Q: The target is HigB, an mRNA interferase from Pseudomonadota, and the binder is a 91-residue minibinder.

Target sequence: MHVITHARITEASQKWPHAQSALDGWYRIIKANDPKDFAAMKALFPAVDKVGKFYVFDIGGNKIRLIAVVMYKAKKVYIRHVLTHKEYDNENWKEG

Starting binder sequence: MKLSKKEREKRRRKNISEFLAGANELEKELSKTLKKTNLSSEEKEFFLGAFFEKEDELVEKVGKKSNKDLMMELINFAKKLRKEIKEKDAQ

Predicted structure:
């Protein structure tokens, strides 16, 4: 699938340099695969969750949450937020 | 020339973060507009996708154009989308 925008991964990697490898791993898996639905996405990322329109990915052993909108027919993943566990619990990201 | 490579990169990162924060606010407004419509899920996805694609195009230009100009381009694009959304919903 196509990932939009890589700038959000770059920003997150600068904030949390130790998470860069896990973020790059997530990016490579998404680019290399074309899951058709949530069940197929969960096969790729067993810890993925769906909250309304958002997909929530655990990155780096539950240290970072990557929030995305997934459009399967267009084969696109839109990164909306990359958050710490604490920022995720504040739930302000749900307002989009 | 006073700016080191490290200082130029720090400035670019700040400019990117500021642009993305403004883009998030515009997306919230677009999502509110879409939520009020009777458009299909597929039509709503099309409009959101168009906005995200424009955001991606413009963020790559940070450092080559001023953030003011880039944000104005995104604002104008969002206005165009909202007008198109209202026209399609009025059918």
């Amino acid at each position: 699938m196509h990932v939009i925008t890589h700038a959000r991964i770059t920003e997150a990697s600068q904030k949390w340099p130790h998470a860069q490898s896990a973020l790059d791993g997530w990016y490579r898996i998404i680019k290399a695969n074309d899951p058709k639905d949530f069940a197929a996405m969960k096969a790729l990322f067993p810890a993925v969750d769906k909250v309304g329109k958002f997909y929530v990915f655990d990155i780096g052993g539950n240290k970072i949450r990557l929030i995305a909108v997934v459009m399967y027919k267009a084969k696109k993943v839109y990164i909306r937020h990359v958050l710490t566990h604490k920022e995720y619990d504040n739930e302000n990201w749900k307002e989009g | 020339m006073k700016l080191s490579k490290k200082e130029r990169e720090k400035r670019r990162r700040k400019n990117i973060s500021e642009f993305l924060a403004g883009a998030n606010e515009l997306e919230k407004e677009l999502s509110k507009t879409l939520k009020k419509t009777n458009l299909s899920s597929e039509e709503k996805e099309f409009f959101l996708g168009a906005f995200f694609e424009k955001e991606d195009e413009l963020v790559e230009k940070v450092g080559k154009k001023s953030n003011k100009d880039l944000m104005m381009e995104l604002i104008n694009f969002a206005k165009k989308l909202r007008k198109e959304i209202k026209e399609k919903d009025a059918q």

Which part of HigB is the site?

A: It spans the helix from Ala7 to Lys15, strand residues including Ile4, Val69, Met71, Tyr78 and Arg80, the loop residue Lys53, and the C-terminus. All structures here, and all effects on binding, are computed rather than measured. The starting binder has no reliably predicted position on HigB, and each mutant is made from the best design so far.

Q: What does valine in place of Gly49, in the binder's second helix, do?

A: It is disfavored by the calculation. Neither version docks convincingly, so there are no contacts to explain why. Gly49 stays.

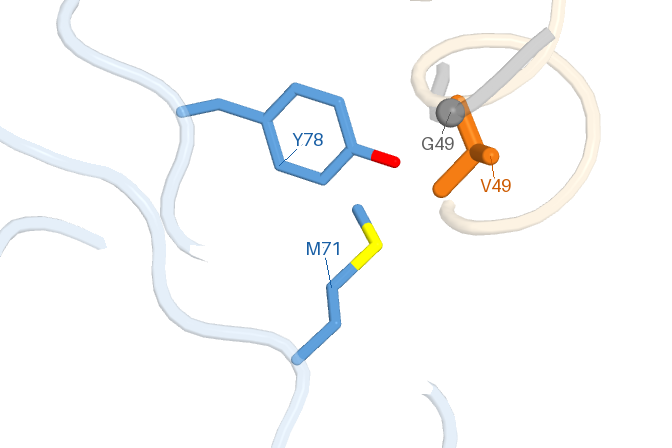
Valine in place of Gly49, with the old residue gray, the new one orange, and target Met71 and Tyr78 blue. The close-ups each come from a single predicted structure, whose polar contacts are dashed; the description keeps to bonds found in a majority of the models.

Q: What about tyrosine in place of Arg13 and arginine in place of Ser17, both in the first helix?

A: Predicted binding is much stronger, and both mutations are carried forward. The binder now takes a definite position, with Tyr13 lying against target Thr10, Glu11 and Gln14, and Arg17 forming a salt bridge to that same glutamate. An aromatic ring can cover a helix surface while a neighboring positive charge pairs with its acid, though this mutant cannot separate their contributions.

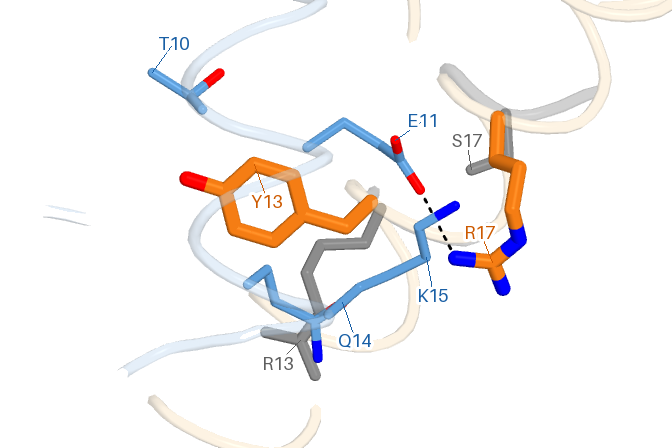
Tyrosine in place of Arg13 and arginine in place of Ser17, with target Thr10, Glu11, Gln14 and Lys15.

Q: And glutamate in place of Ser41, in the second helix?

A: It is predicted to be beneficial and is kept. Neither residue makes a lasting contact with HigB. Glutamate generally suits helices better than serine, so the benefit may lie within the binder.

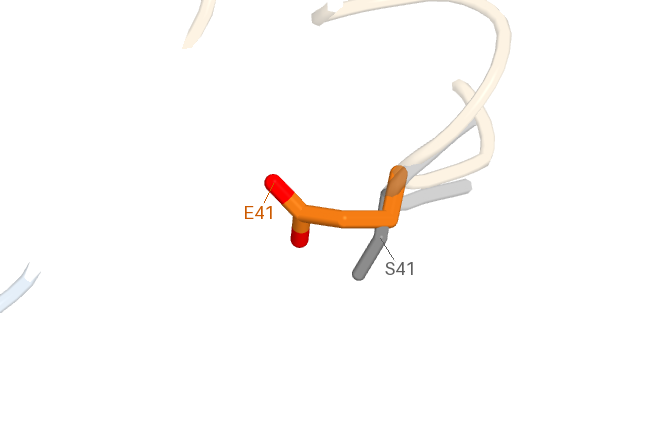
Glutamate in place of Ser41, with no target residue close enough to draw.

Q: How does lysine in place of Tyr13 fare?

A: The modelled interface deteriorates sharply, so Tyr13 stays. The binder's position becomes uncertain again, suggesting that a flexible, positive side chain cannot stand in for the ring against target Thr10, Glu11 and Gln14.

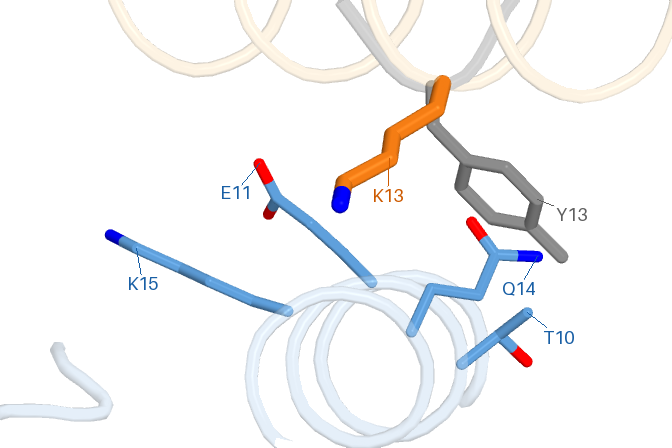
Lysine in place of Tyr13, with target Thr10, Glu11, Gln14 and Lys15.

Q: In the second helix, what comes of tyrosine in place of Glu53 with glutamate in place of Asp56?

A: The pair is strongly disfavored and is dropped. In the best design so far, Glu53 forms a salt bridge with target Lys76 and a hydrogen bond with target Tyr78, while Asp56 rests against target Ile4 and Thr5, hydrogen-bonding to the latter. The mutant has no dependable placement. Losing the charge pair may be responsible, but lengthening the acid at 56 could also matter.

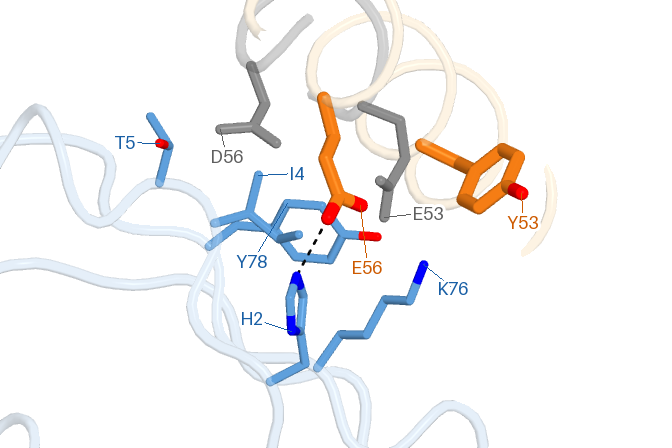
Tyrosine in place of Glu53 and glutamate in place of Asp56, with target Ile4, Thr5, Lys76 and Tyr78.

Q: Suppose the first helix has arginine in place of Lys28, and the second has lysine in place of Glu42?

A: That is predicted to impair binding severely, and neither is kept. Lys28 has a salt bridge to target Glu95 and Glu42 just grazes target Lys73, whereas the mutant cannot be placed with confidence. Arginine's broader tip may fit poorly, or the new lysine may repel the target's.

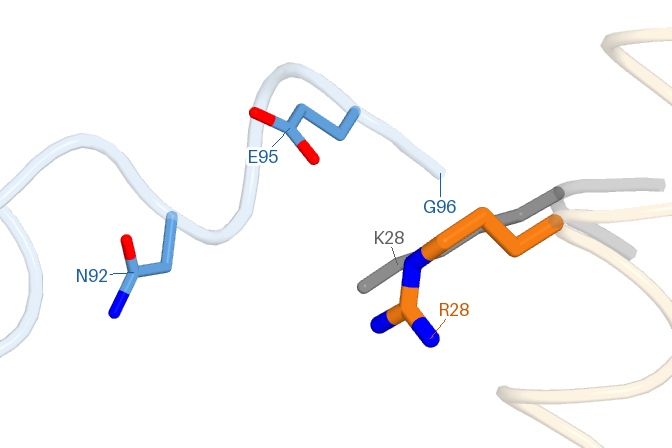
Arginine in place of Lys28, with target Asn92, Glu95 and Gly96.

Q: What about leucine in place of Lys61, in the second helix, with arginine in place of Lys65, in the following loop?

A: The calculation favors this mutant, which becomes the best design so far. Neither position consistently touches HigB before or after, so contacts do not explain the gain.

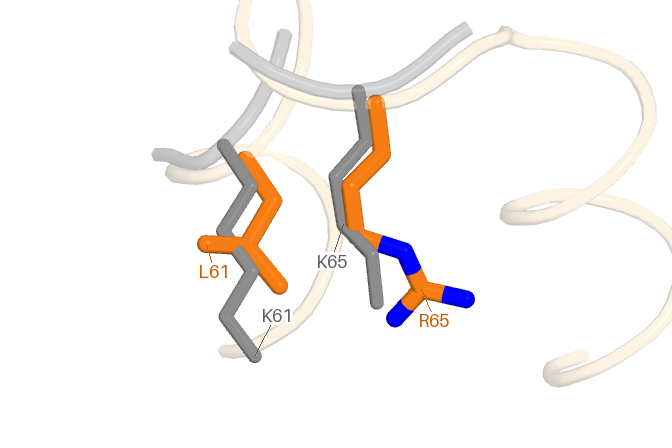
Leucine in place of Lys61 and arginine in place of Lys65, with no target residue close enough to draw.

Q: What if arginine in place of Lys28 is combined with glutamate in place of Asp56?

A: Predicted binding is far weaker, and both are discarded. Glu56 still lies against target Ile4 and Thr5 but lacks aspartate's hydrogen bond. Arg28 gives up lysine's contacts with target Glu95 and Gly96, including the salt bridge, and binder Phe52 loses touch with target Met71. Both mutations preserve charge, so length and shape appear to matter at one or both positions.

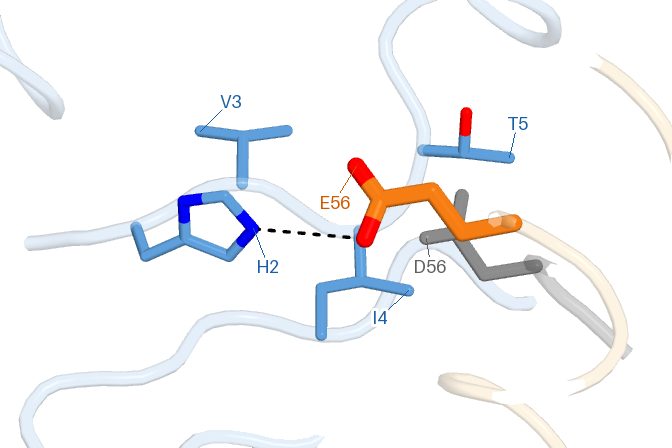
Glutamate in place of Asp56, with target His2, Val3, Ile4 and Thr5.

Q: How about glutamine in place of Arg17 and aspartate in place of Glu27, in the first helix, plus aspartate in place of Phe52, in the second?

A: Together they are predicted to be highly deleterious, and none is retained. Arg17 pairs with target Glu11, Glu27 pairs with target Lys53 and Arg80, and Phe52 covers target Val69, Met71, Tyr78 and Arg80. The mutant has no clear binding position. A small acid on that largely nonpolar strand surface is plausibly costly, but any of the three could contribute.

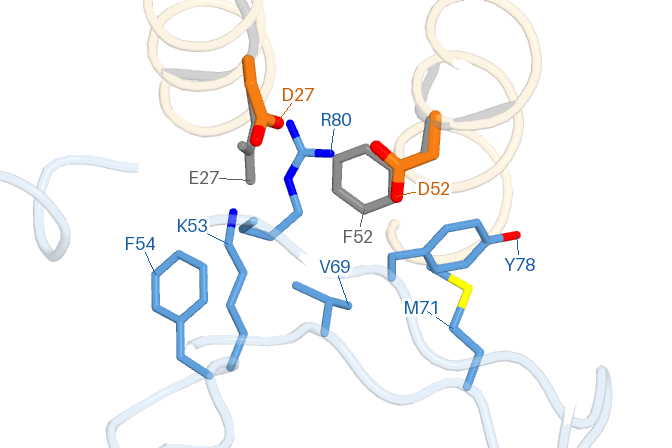
Aspartate in place of both Phe52 and Glu27, overlaid on the earlier pose, with target Lys53, Val69, Met71, Tyr78 and Arg80.

Q: And aspartate in place of Glu9 with tyrosine in place of Arg17, both in the first helix?

A: The calculation strongly disfavors them, so neither stays. Docking becomes unreliable. Glu9 has no persistent target partner, whereas Arg17 bridges to target Glu11 despite the nearby positive charge of target Lys15. Removing that bridge is the likelier cause, although aspartate could also weaken the helix.

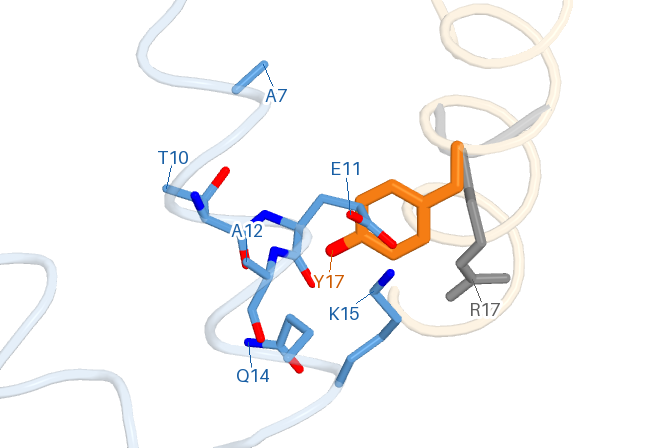
Tyrosine in place of Arg17, overlaid on the earlier pose, with target Glu11, Gln14 and Lys15.

Q: What does alanine in place of Glu18, in the same helix, do?

A: It is predicted to impair binding, so Glu18 remains. Neither side chain engages HigB steadily, leaving the loss unexplained by contacts.

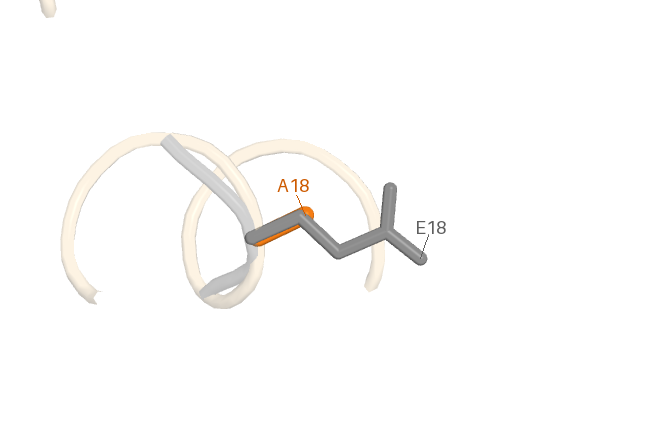
Alanine in place of Glu18, with no target residue close enough to draw.

Q: What happens with valine in place of Asn24, in the first helix, and isoleucine in place of Phe51, in the second?

A: The modelled interface deteriorates greatly, and the pair is set aside. Asn24 hydrogen-bonds to target Arg8 and Arg80 and sits against target His81, while Phe51 only brushes target Arg80. Valine's side chain cannot make those bonds, which may be why no convincing complex emerges, though isoleucine may share the responsibility.

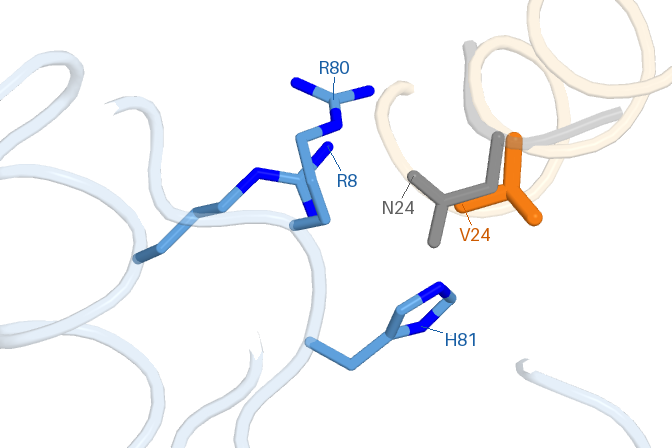
Valine in place of Asn24, overlaid on the earlier pose, with target Arg8, Arg80 and His81.

Q: And methionine in place of Asn24, on its own?

A: Predicted binding is much weaker, so Asn24 stays. This single mutation is enough to unsettle the binder's placement. It suggests that the two target arginines need a compact hydrogen-bond acceptor here, a role that a long nonpolar side chain fills poorly.

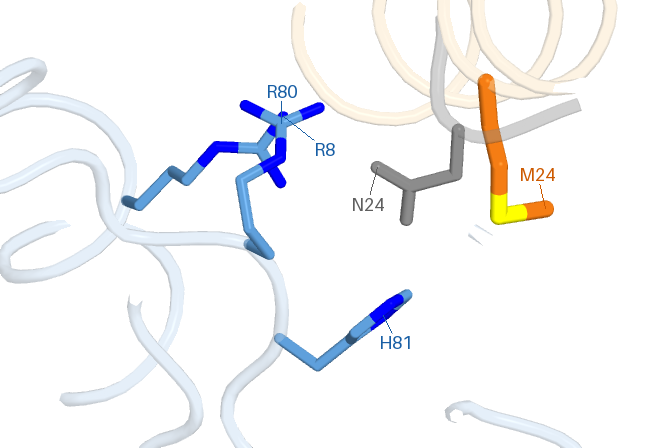
Methionine in place of Asn24, with target Arg8, Arg80 and His81.

Q: What about glutamine in place of Tyr13 with phenylalanine in place of Gly49?

A: The combination is predicted to be roughly neutral and is not adopted. Gln13 trades tyrosine's packing for a hydrogen bond to target Gln14. Phe49 covers target Val69, Met71 and Tyr78, where glycine scarcely reaches the last two. The binder also shifts: its Leu20 meets target Ala7 and Glu11, and its Glu53 presses against target Lys76, but its Ile16 and Arg17 lose target Glu11, salt bridge included. Gains on the target's strands may offset losses on its helix.

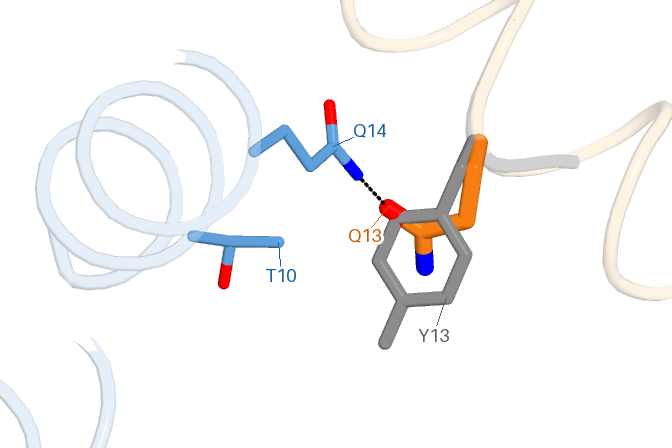
Glutamine in place of Tyr13, with the old binder overlaid on the new pose beside target Thr10 and Gln14.

Q: How does tryptophan in place of Glu53 fare?

A: It is heavily disfavored by the calculation, and Glu53 stays. Glutamate pairs with target Lys76 and both touches and hydrogen-bonds to target Tyr78. With tryptophan, the binder's position is uncertain. As with the earlier tyrosine, a bulky neutral ring seems a poor substitute for the acid.

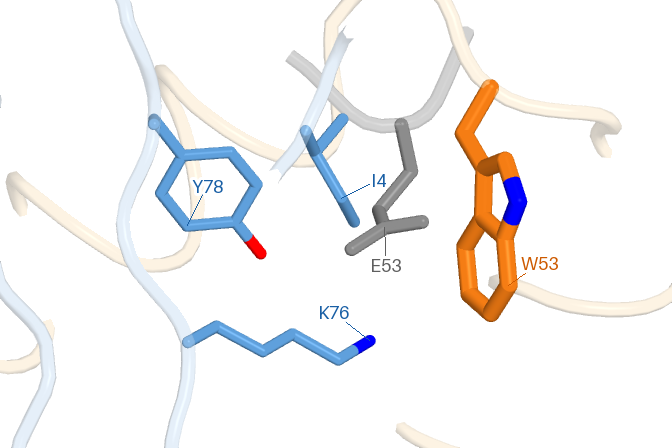
Tryptophan in place of Glu53, overlaid on the earlier pose, with target Ile4, Lys76 and Tyr78.

Q: What of alanine in place of Glu27 and arginine in place of Lys32, in the first helix, with alanine in place of Leu70, in the third?

A: They are predicted to improve binding, and all three are kept. Ala27 only skims target Arg80 and Gly96, giving up glutamate's salt bridges to target Lys53 and Arg80. Positions 32 and 70 have no stable target contact either way. Binder Arg17 gains packing against target Lys15, while binder Phe52 loses target Met71. These changes do not readily explain the gain, but the Glu27 bridges appear dispensable in this combination.

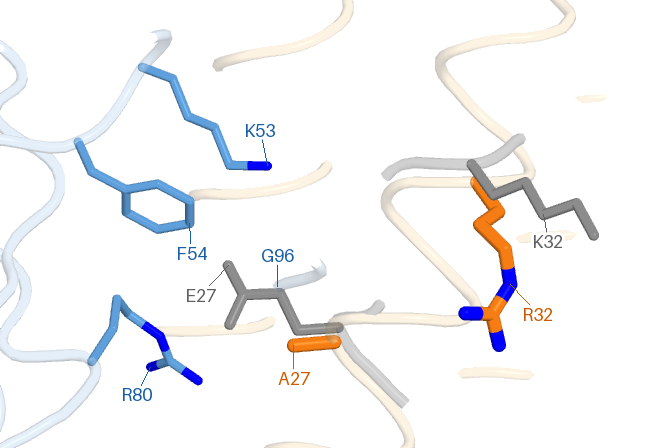
Alanine in place of Glu27 and arginine in place of Lys32, with target Lys53, Phe54, Arg80 and Gly96.

Q: Which design is best overall?

A: That last mutant, with a confidently modelled interface and far stronger predicted binding than the start. Its new residues are Tyr13, Arg17, Ala27, Arg32, Glu41, Leu61, Arg65 and Ala70.

Final sequence: MKLSKKEREKRRYKNIREFLAGANELAKELSRTLKKTNLSEEEKEFFLGAFFEKEDELVELVGKRSNKDAMMELINFAKKLRKEIKEKDAQ

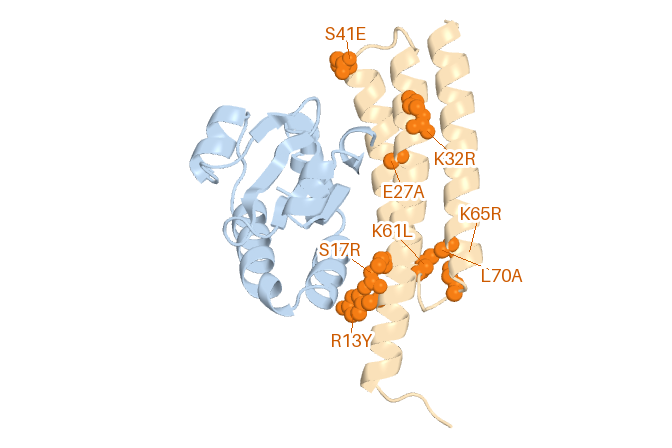
The whole final complex, with HigB pale blue, the binder pale orange, and side chains that differ from the start as orange spheres.

Q: What does this target want from a binder?

A: Along the binder's first helix, the predictions favor tyrosine at 13 and arginine at 17, around target Glu11, then asparagine at 24 to hydrogen-bond with target Arg8, and lysine at 28 beside target Glu95. Along the second, they favor phenylalanine at 52 on the target's strands, glutamate at 53 for target Lys76 and Tyr78, and the shorter aspartate at 56 for target Thr5. Single mutations support the choices at 13, 24 and 53, while the others rest on combinations. Binder Ile16, Leu20, Glu45 and Val59 add packing, Ser31 hydrogen-bonds to target Lys53, and Glu55 pairs with target Arg8 and Arg80, though no mutant tests these.

The predictions argue against lysine at 13, nonpolar residues at 24, aromatic rings at 53, and assuming that residues of the same charge are interchangeable. They also respond to positions with no steady target contact, favoring glutamate at both 18 and 41.